# An antibody Fv against a FeoA-like protein

The target was a ferrous iron transporter FeoA-like domain-containing protein from Acidithiobacillus.

Target sequence: MPTPASPTSSCRLDQLSSAHPAQITQITGDRAQQQRLKMLGIRPGVALKIVHGPNKRGVVVQIQGGRFAIGKSLAQEIIVKEITI

Starting Fv: VH: QVQLQQSGPRLVRPSQTLSLTCAISGDSISNQFRVWSWIRQSPSRGLEWLGRTHSVVVWENDYAVSVKSRITVNPDTSRNQFTLQLNSVTPEDTALYYCARSRLKIKGESAPGLEYWGQGTLVTVSS VL: QSALTQPASVSGSPGQSITISCTGTSSDVEDLDDANWYQQHPDKAPKVLLYEVSNRASGVSSRFSGSKSGNTASLTISGLQAEDQADYHCSSKDNNNRVVFGGGTKLTVL

Backbone model:
């Protein structure tokens, strides 16, 4: 029985170490929330770095277009891959 | 097809500033996850990485310790190019200079090294 | 000296296999999991052959293979051909993610 292809290289935004920037690979969950994030420039392909958190209330991220506070439940819906140089 | 085209003077006097330009076609310097580097080559030191500029969220630079006090690498997004400035040159800075592009490493993906190189510019530093 | 040591030259005959070593000589480059190899013909820019030890760049012949053991990365060229005569450079990143090149190896095909 094959092991499913695991996204071991991916994690949820609420699990991302603040030491590394990351690229958003997927946003799951409610379509209305996805659209609102997209309007702010938060969408698959975009890089971010953590300014504050993650903690029980959420995370503050910086993208090219500004800084955004993202609540805990929404941060669980944002899937990222860690970036190093 | 990505191409890196170098330009700049071939003769520079000691104590002056060496300035080179690398123009990019087939890619945009504003695209994220690219790393833009300068490398030089001389018979006595072989290939020597000098420094880079890159942007994940903001532009950041990193420079070889040997030249850190004299080097600046600048992106120029409006002209789709990046530049090298090396201050206070001596004959020891005589070399063949290359620009090159690489990529940031995304976890779980390969990082292919310096994939594209400019044609090279031989810069002579002498009186 | 460079933190990566390569032999200055190697030689081989057409059809043979040769191996070029690249050895980390300081704690800053001992791992070599990120070792890359570049081929450089006279008067040309270097061209990436292998990256992250053993992955071939696009269009590179399977005659080129890479490995590592401990603090030494190796490039092996099998079925040696006249056009393989070139300089070969290894590189890695140090503990501060700065790029380090080996001294280079001149391959002569006799």
């Amino acid at each position: 029985m094959p092991t499913p292809a695991s996204p071991t290289s991916s994690c949820r935004l609420d699990q991302l170490s603040s030491a590394h920037p990351a690229q958003i690979t997927q946003i799951t969950g409610d379509r209305a929330q996805q659209q609102r994030l997209k309007m702010l420039g938060i969408r698959p392909g975009v890089a971010l770095k953590i300014v504050h958190g993650p903690n029980k209330r959420g995370v503050v991220v910086q993208i090219q277009g500004g800084r955004f506070a993202i609540g805990k439940s929404l941060a669980q819906e944002i899937i990222v891959k860690e970036i190093t140089i | 097809q990505v191409q890196l085209q170098q330009s700049g003077p071939r003769l520079v006097r000691p104590s002056q500033t060496l300035s080179l330009t690398c123009a990019i076609s087939g890619d945009s310097i504003s695209n994220q996850f690219r790393v833009w580097s300068w490398i030089r080559q001389s018979p006595s030191r072989g290939l020597e990485w000098l420094g880079r500029t890159h942007s994940v969220v903001v532009w950041e630079n990193d420079y070889a310790v040997s030249v850190k006090s004299r080097i600046t690498v600048n992106p120029d997004t409006s002209r789709n190019q990046f530049t090298l400035q090396l201050n206070s040159v001596t004959p020891e800075d005589t070399a063949l200079y290359y620009c090159a592009r690489s990529r940031l490493k995304i976890k779980g993906e390969s990082a292919p090294g310096l994939e594209y190189w400019g044609q090279g510019t031989l810069v002579t530093v002498s009186s | 000296q460079s933190a990566l040591t390569q032999p200055a030259s190697v030689s081989g005959s057409p059809g043979q296999s040769i191996t070029i070593s690249c050895t980390g000589t300081s704690s800053d480059v001992e791992d070599l999991d990120d070792a890359n190899w570049y081929q450089q013909h006279p008067d040309k820019a270097p061209k990436v052959l292998l990256y992250e030890v053993s992955n071939r760049a696009s269009g590179v012949s399977s005659r080129f293979s890479g490995s590592k053991s401990g603090n030494t990365a190796s490039l092996t060229i099998s079925g040696l051909q006249a056009e393989d005569q070139a300089d070969y450079h290894c590189s890695s990143k140090d503990n501060n993610n700065r790029v380090v090149f080996g001294g280079g190896t001149k391959l002569t095909v006799l």

All complexes were modeled, and the binding outcomes were predicted from them rather than measured. Numbering is sequential along each chain. Binder residues are marked HC (heavy chain) or LC (light chain), and unmarked residues are the target's.

Initially, CDR-H3 lay along the target's C-terminal segment, pairing backbones with E82 and T84 and forming a salt bridge with K81. Both chains gathered around I85. HC F33 rested on Q23, A47 and I83, while CDR-H2 reached the strands bearing K49 and Q62.

## Trial 1: HC V to E at position 58

HC V58, in CDR-H2, only grazed Q62. The mutation was predicted to be favorable, and the variant became the incumbent. The glutamate formed a salt bridge with K49, probably helping by giving that lysine a second acidic partner beside HC E60.

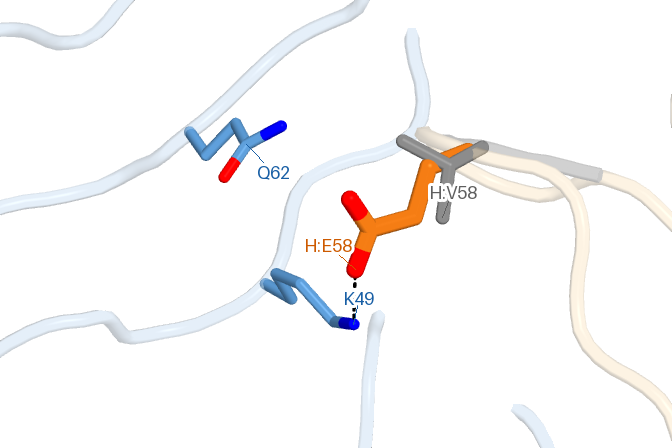
HC V to E at position 58, with the old side chain gray, the new one orange, and target K49 and Q62 blue. Each close-up shows one of several predicted models, with close polar atoms joined by dashes; the text goes by what most predictions agree on, which may be fewer bonds.

## Trial 2: HC E to K at position 58, I to T at position 106

HC E58 paired with K49, and HC I106 in CDR-H3 leaned on K81. In the model, these mutations disfavored binding and were dropped. The lysine found no steady partner, the threonine met Q23 and K81, and the contacts of HC V56 with P21 and HC E109 with K81 disappeared. Reversing the charge near K49 was a plausible contributor.

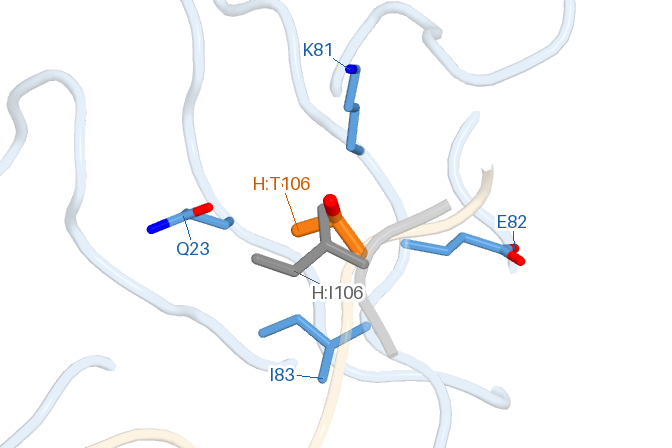
HC I to T at position 106, with target Q23, K81, E82 and I83.

## Trial 3: HC R to I at position 34, S to N at position 55

Neither HC R34 in CDR-H1 nor HC S55 in CDR-H2 touched the target steadily. With both mutations, the binder was expected to bind more tightly, and both were kept. HC N55 gained a backbone hydrogen bond to Q64, while HC I34 stayed out of contact. That bond may have helped, although an indirect effect of the isoleucine was also possible.

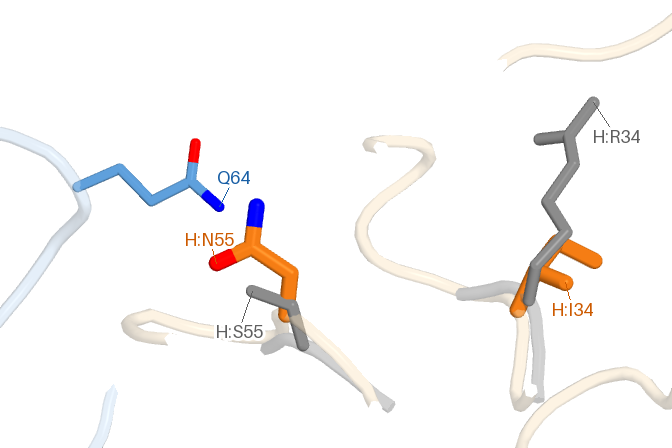
HC S to N at position 55 and R to I at position 34, with target Q64.

## Trial 4: HC K to L at position 105, LC K to Y at position 93

HC K105 lay against T84 and paired with its backbone, while LC K93 in CDR-L3 hydrogen-bonded to the I85 backbone. The model indicated greatly impaired binding, so the incumbent stood. The leucine preserved both T84 contacts, but the tyrosine lost hold of I85, which likely explained part of the decline.

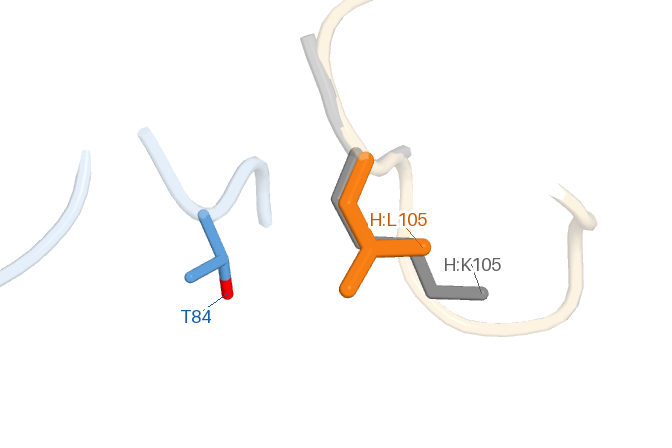
HC K to L at position 105, with target T84.

## Trial 5: HC I to L at position 106, E to Q at position 109

Both original residues engaged K81, HC I106 by packing and HC E109 by a salt bridge. The prediction was unfavorable, and neither mutation was kept. The leucine shifted to Q23 and I83, and the neutral glutamine scarcely reached K81. Loosening both holds on that lysine may have been the cost.

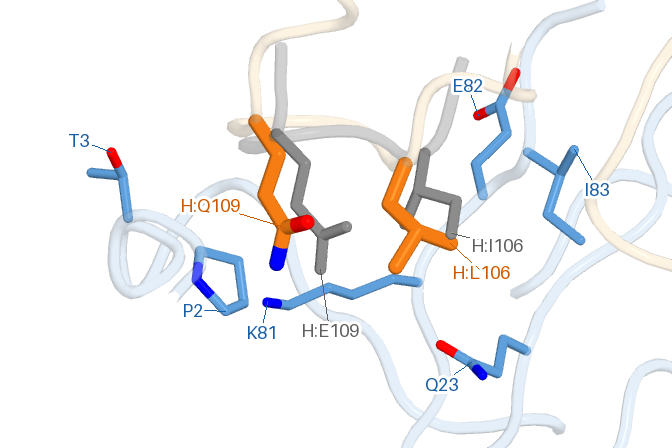
HC I to L at position 106 and E to Q at position 109, with target residues including Q23, K81 and I83.

## Trial 6: HC V to I at position 56, E to R at position 109

HC V56 touched P21 and made a backbone hydrogen bond to Q64, and HC E109 paired with K81. The mutations had a roughly neutral influence on predicted binding, leaving the incumbent in place. The isoleucine added contacts with I83 and I85. The arginine hydrogen-bonded to Q23 but brought positive charge near K81. The new contacts may have offset the poorer electrostatics.

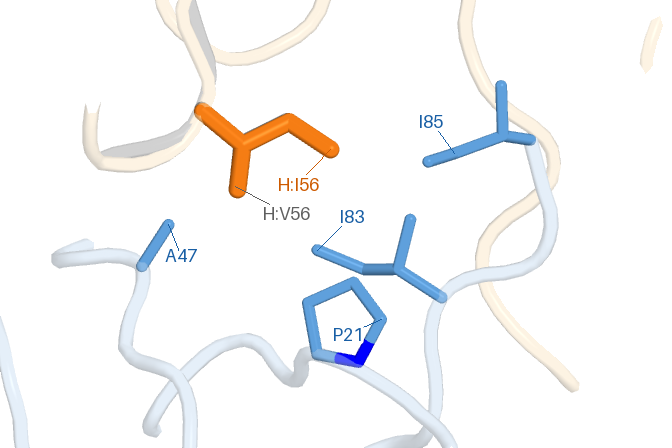
HC V to I at position 56, with target P21, A47, I83 and I85.

## Trial 7: HC F to Q at position 33, R to I at position 52

HC F33 in CDR-H1 covered Q23, A47 and I83, and HC R52 in CDR-H2 flanked I85. The variant was expected to bind about as tightly and was not adopted. The glutamine hydrogen-bonded to Q23 and the G45 backbone, while the isoleucine hardly met I85. Among other shifts, HC K107 gained a salt bridge with E82 and HC N55 lost its bond to Q64. Gains and losses apparently balanced.

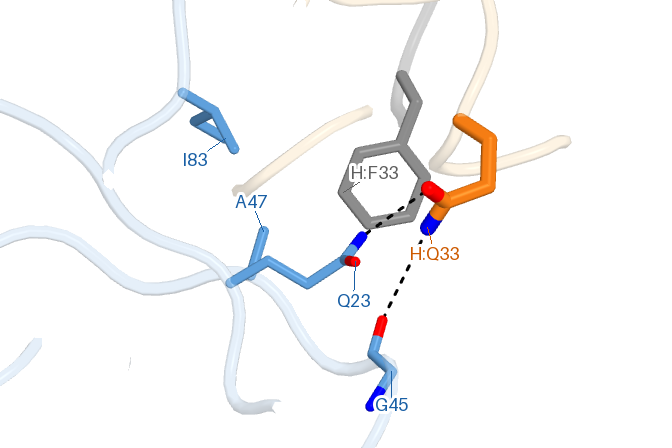
HC F to Q at position 33, with target Q23, G45, A47 and I83.

## Trial 8: LC K to Y at position 93

LC K93, the hydrogen-bond donor to the I85 backbone, was now changed alone. Modeling indicated impaired binding, and the lysine stayed. The tyrosine again made no lasting contact, perhaps because its rigid ring could not position a donor suitably. The decline was smaller than in trial 4, implying that HC L105 had also done harm there.

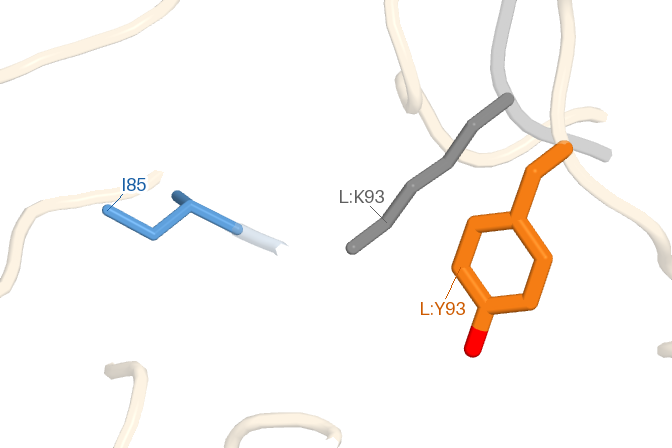
LC K to Y at position 93, with target I85.

## Trial 9: HC K to N at position 105, E to Y at position 109

HC K105 held T84, and HC E109 countered the charge of K81. The pair of mutations was computed to be strongly unfavorable and was discarded. The asparagine retained the T84 contacts, the tyrosine merely rested against K81, and HC F33 left I83. The lost salt bridge and packing may both have contributed, as may removal of the binder's lysine.

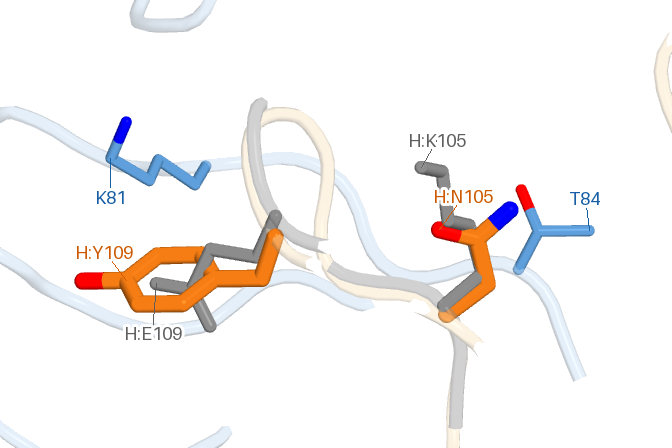
HC K to N at position 105 and E to Y at position 109, with target K81 and T84.

## Trial 10: HC E to K at position 58, K to F at position 105

In the incumbent, HC E58 paired with K49 and hydrogen-bonded to Q62, while HC K105 lay along T84. The mutations were predicted to disfavor binding and were set aside. The phenylalanine maintained the T84 contacts, but HC K58 lost both partners, again suggesting that positive charge was poorly suited near K49.

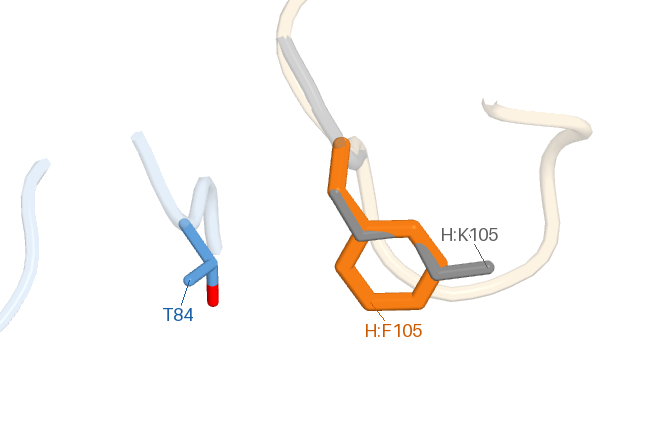
HC K to F at position 105, with target T84.

## Trial 11: HC G to S at position 108

HC G108, in CDR-H3, brushed S9. With serine there, the binder was expected to bind less tightly, so glycine remained. The serine's faint contacts with T8 and S9 did not explain the result. The loop may have needed a backbone conformation that glycine adopts more easily.

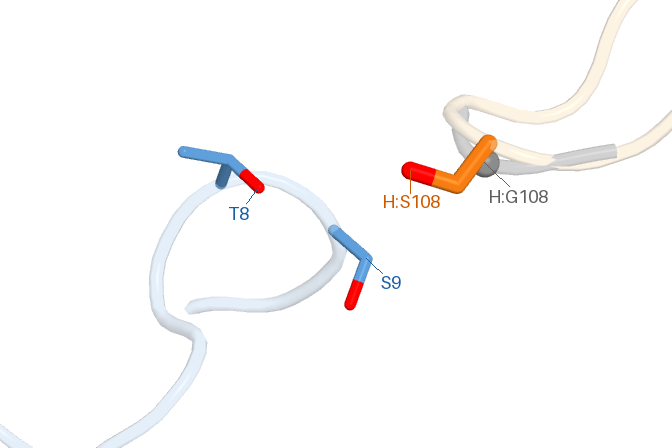
HC G to S at position 108, with target T8 and S9.

## Trial 12: HC L to V at position 104, LC K to R at position 93

HC L104 in CDR-H3 sat against I83 and I85, and LC K93 bonded to the I85 backbone. The model indicated improved binding, and both mutations entered the incumbent. The new residues kept those contacts, while HC V56 gained packing with I85 and LC N97 gained a hydrogen bond to its backbone. Together, the compact valine and longer arginine may have seated the target's terminus more snugly.

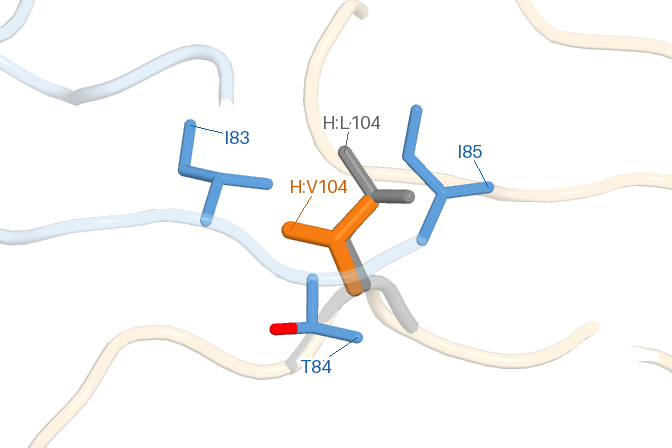
HC L to V at position 104, with target I83, T84 and I85.

## Trial 13: HC Q to Y at position 32, R to G at position 52

HC Q32 in CDR-H1 skimmed G45, V46, A47 and Q64, and HC R52 bordered I85. The mutations had essentially no predicted effect and were not retained. The tyrosine settled against Q64, which gained hydrogen bonds from HC N55 and the HC V57 backbone. These gains possibly compensated for the glycine's lack of contact and the departure of HC V56 from P21.

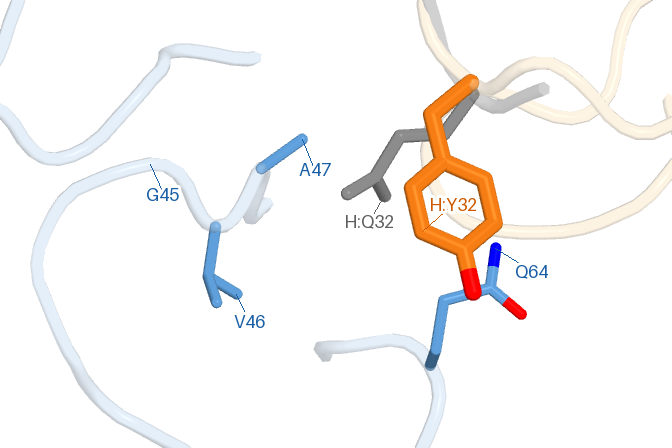
HC Q to Y at position 32, with target G45, V46, A47 and Q64.

## Trial 14: HC Q to I at position 32, G to M at position 108

HC Q32 lightly touched G45 through A47 and Q64, as HC G108 did S9. The mutations disfavored modeled binding, and the incumbent stood. The isoleucine remained peripheral and the methionine pressed against S9. Q64 gained hydrogen bonds, but HC F33 lost A47 and I83. As in trial 11, replacing the glycine may have strained the loop.

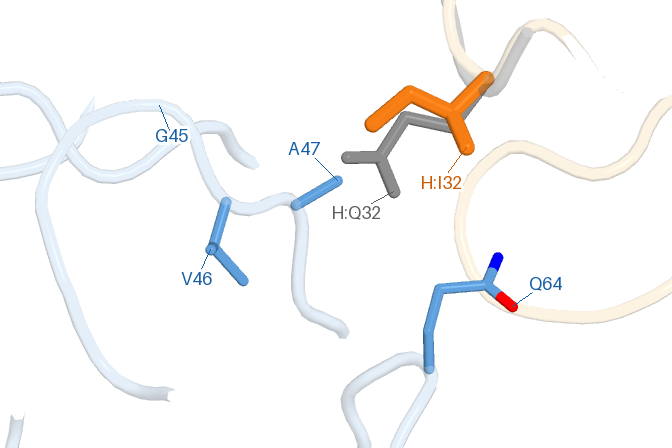
HC Q to I at position 32, with target G45, V46, A47 and Q64.

## Trial 15: HC E to W at position 58, V to W at position 104

HC E58 bonded to K49 and Q62, and HC V104 fitted against I83 and I85. With two tryptophans, the binder was expected to bind much less tightly, and both were rejected. HC W58 replaced its polar bonds with packing. HC W104 extended to Q23, and although some packing was gained nearby, HC F33 lost all three partners. Crowding and the missing salt bridge were likely causes.

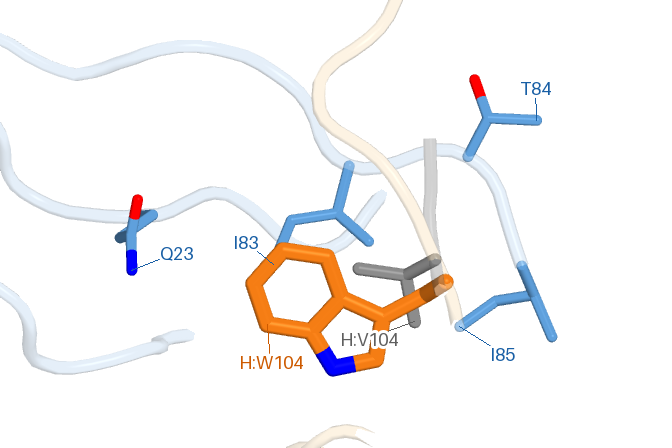
HC V to W at position 104, with target Q23, I83, T84 and I85.

## The resulting design

The best design came from trial 12 and was predicted to bind far better than the start. It carried HC I34, HC N55, HC E58, HC V104 and LC R93, and its interface was modeled with confidence.

Final Fv: VH: QVQLQQSGPRLVRPSQTLSLTCAISGDSISNQFIVWSWIRQSPSRGLEWLGRTHNVVEWENDYAVSVKSRITVNPDTSRNQFTLQLNSVTPEDTALYYCARSRVKIKGESAPGLEYWGQGTLVTVSS VL: QSALTQPASVSGSPGQSITISCTGTSSDVEDLDDANWYQQHPDKAPKVLLYEVSNRASGVSSRFSGSKSGNTASLTISGLQAEDQADYHCSSRDNNNRVVFGGGTKLTVL

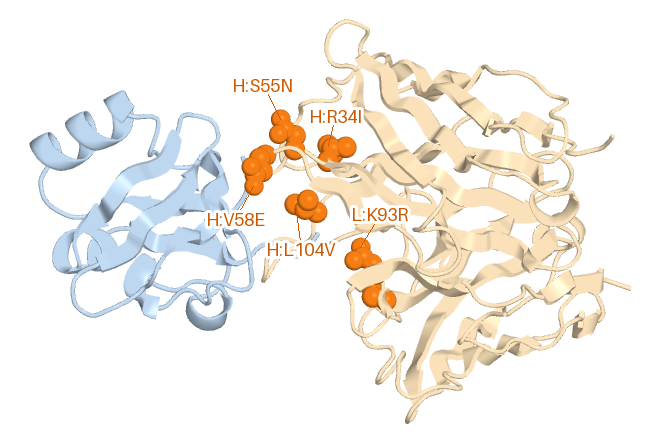
The whole final complex, with the target pale blue, the binder pale orange, and side chains differing from the start as orange spheres.

## What this target wants from a binder

The predictions favored a close fit around the target's C-terminal segment. Compact aliphatic side chains at HC 56 and HC 104 met I85, and a flexible, basic donor at LC 93 bonded to its backbone. HC K105 and HC K107 paired backbones with T84 and E82. Lysine appeared preferable at HC 105, for reasons the contacts did not reveal.

On the neighboring strands, the favored arrangement placed hydrophobic HC V57 against the surface and acidic side chains at HC 58 and HC 60 beside K49, with HC N55 reaching Q64. HC I106 and HC E109 supplied packing and charge for K81. HC E109, HC F33 and HC R52 could each be replaced without net loss in certain pairs that added other contacts.

The predictions argued against tyrosine at LC 93 and against replacing HC G108. On the evidence of paired mutations, they also discouraged lysine or tryptophan at HC 58 and tryptophan at HC 104.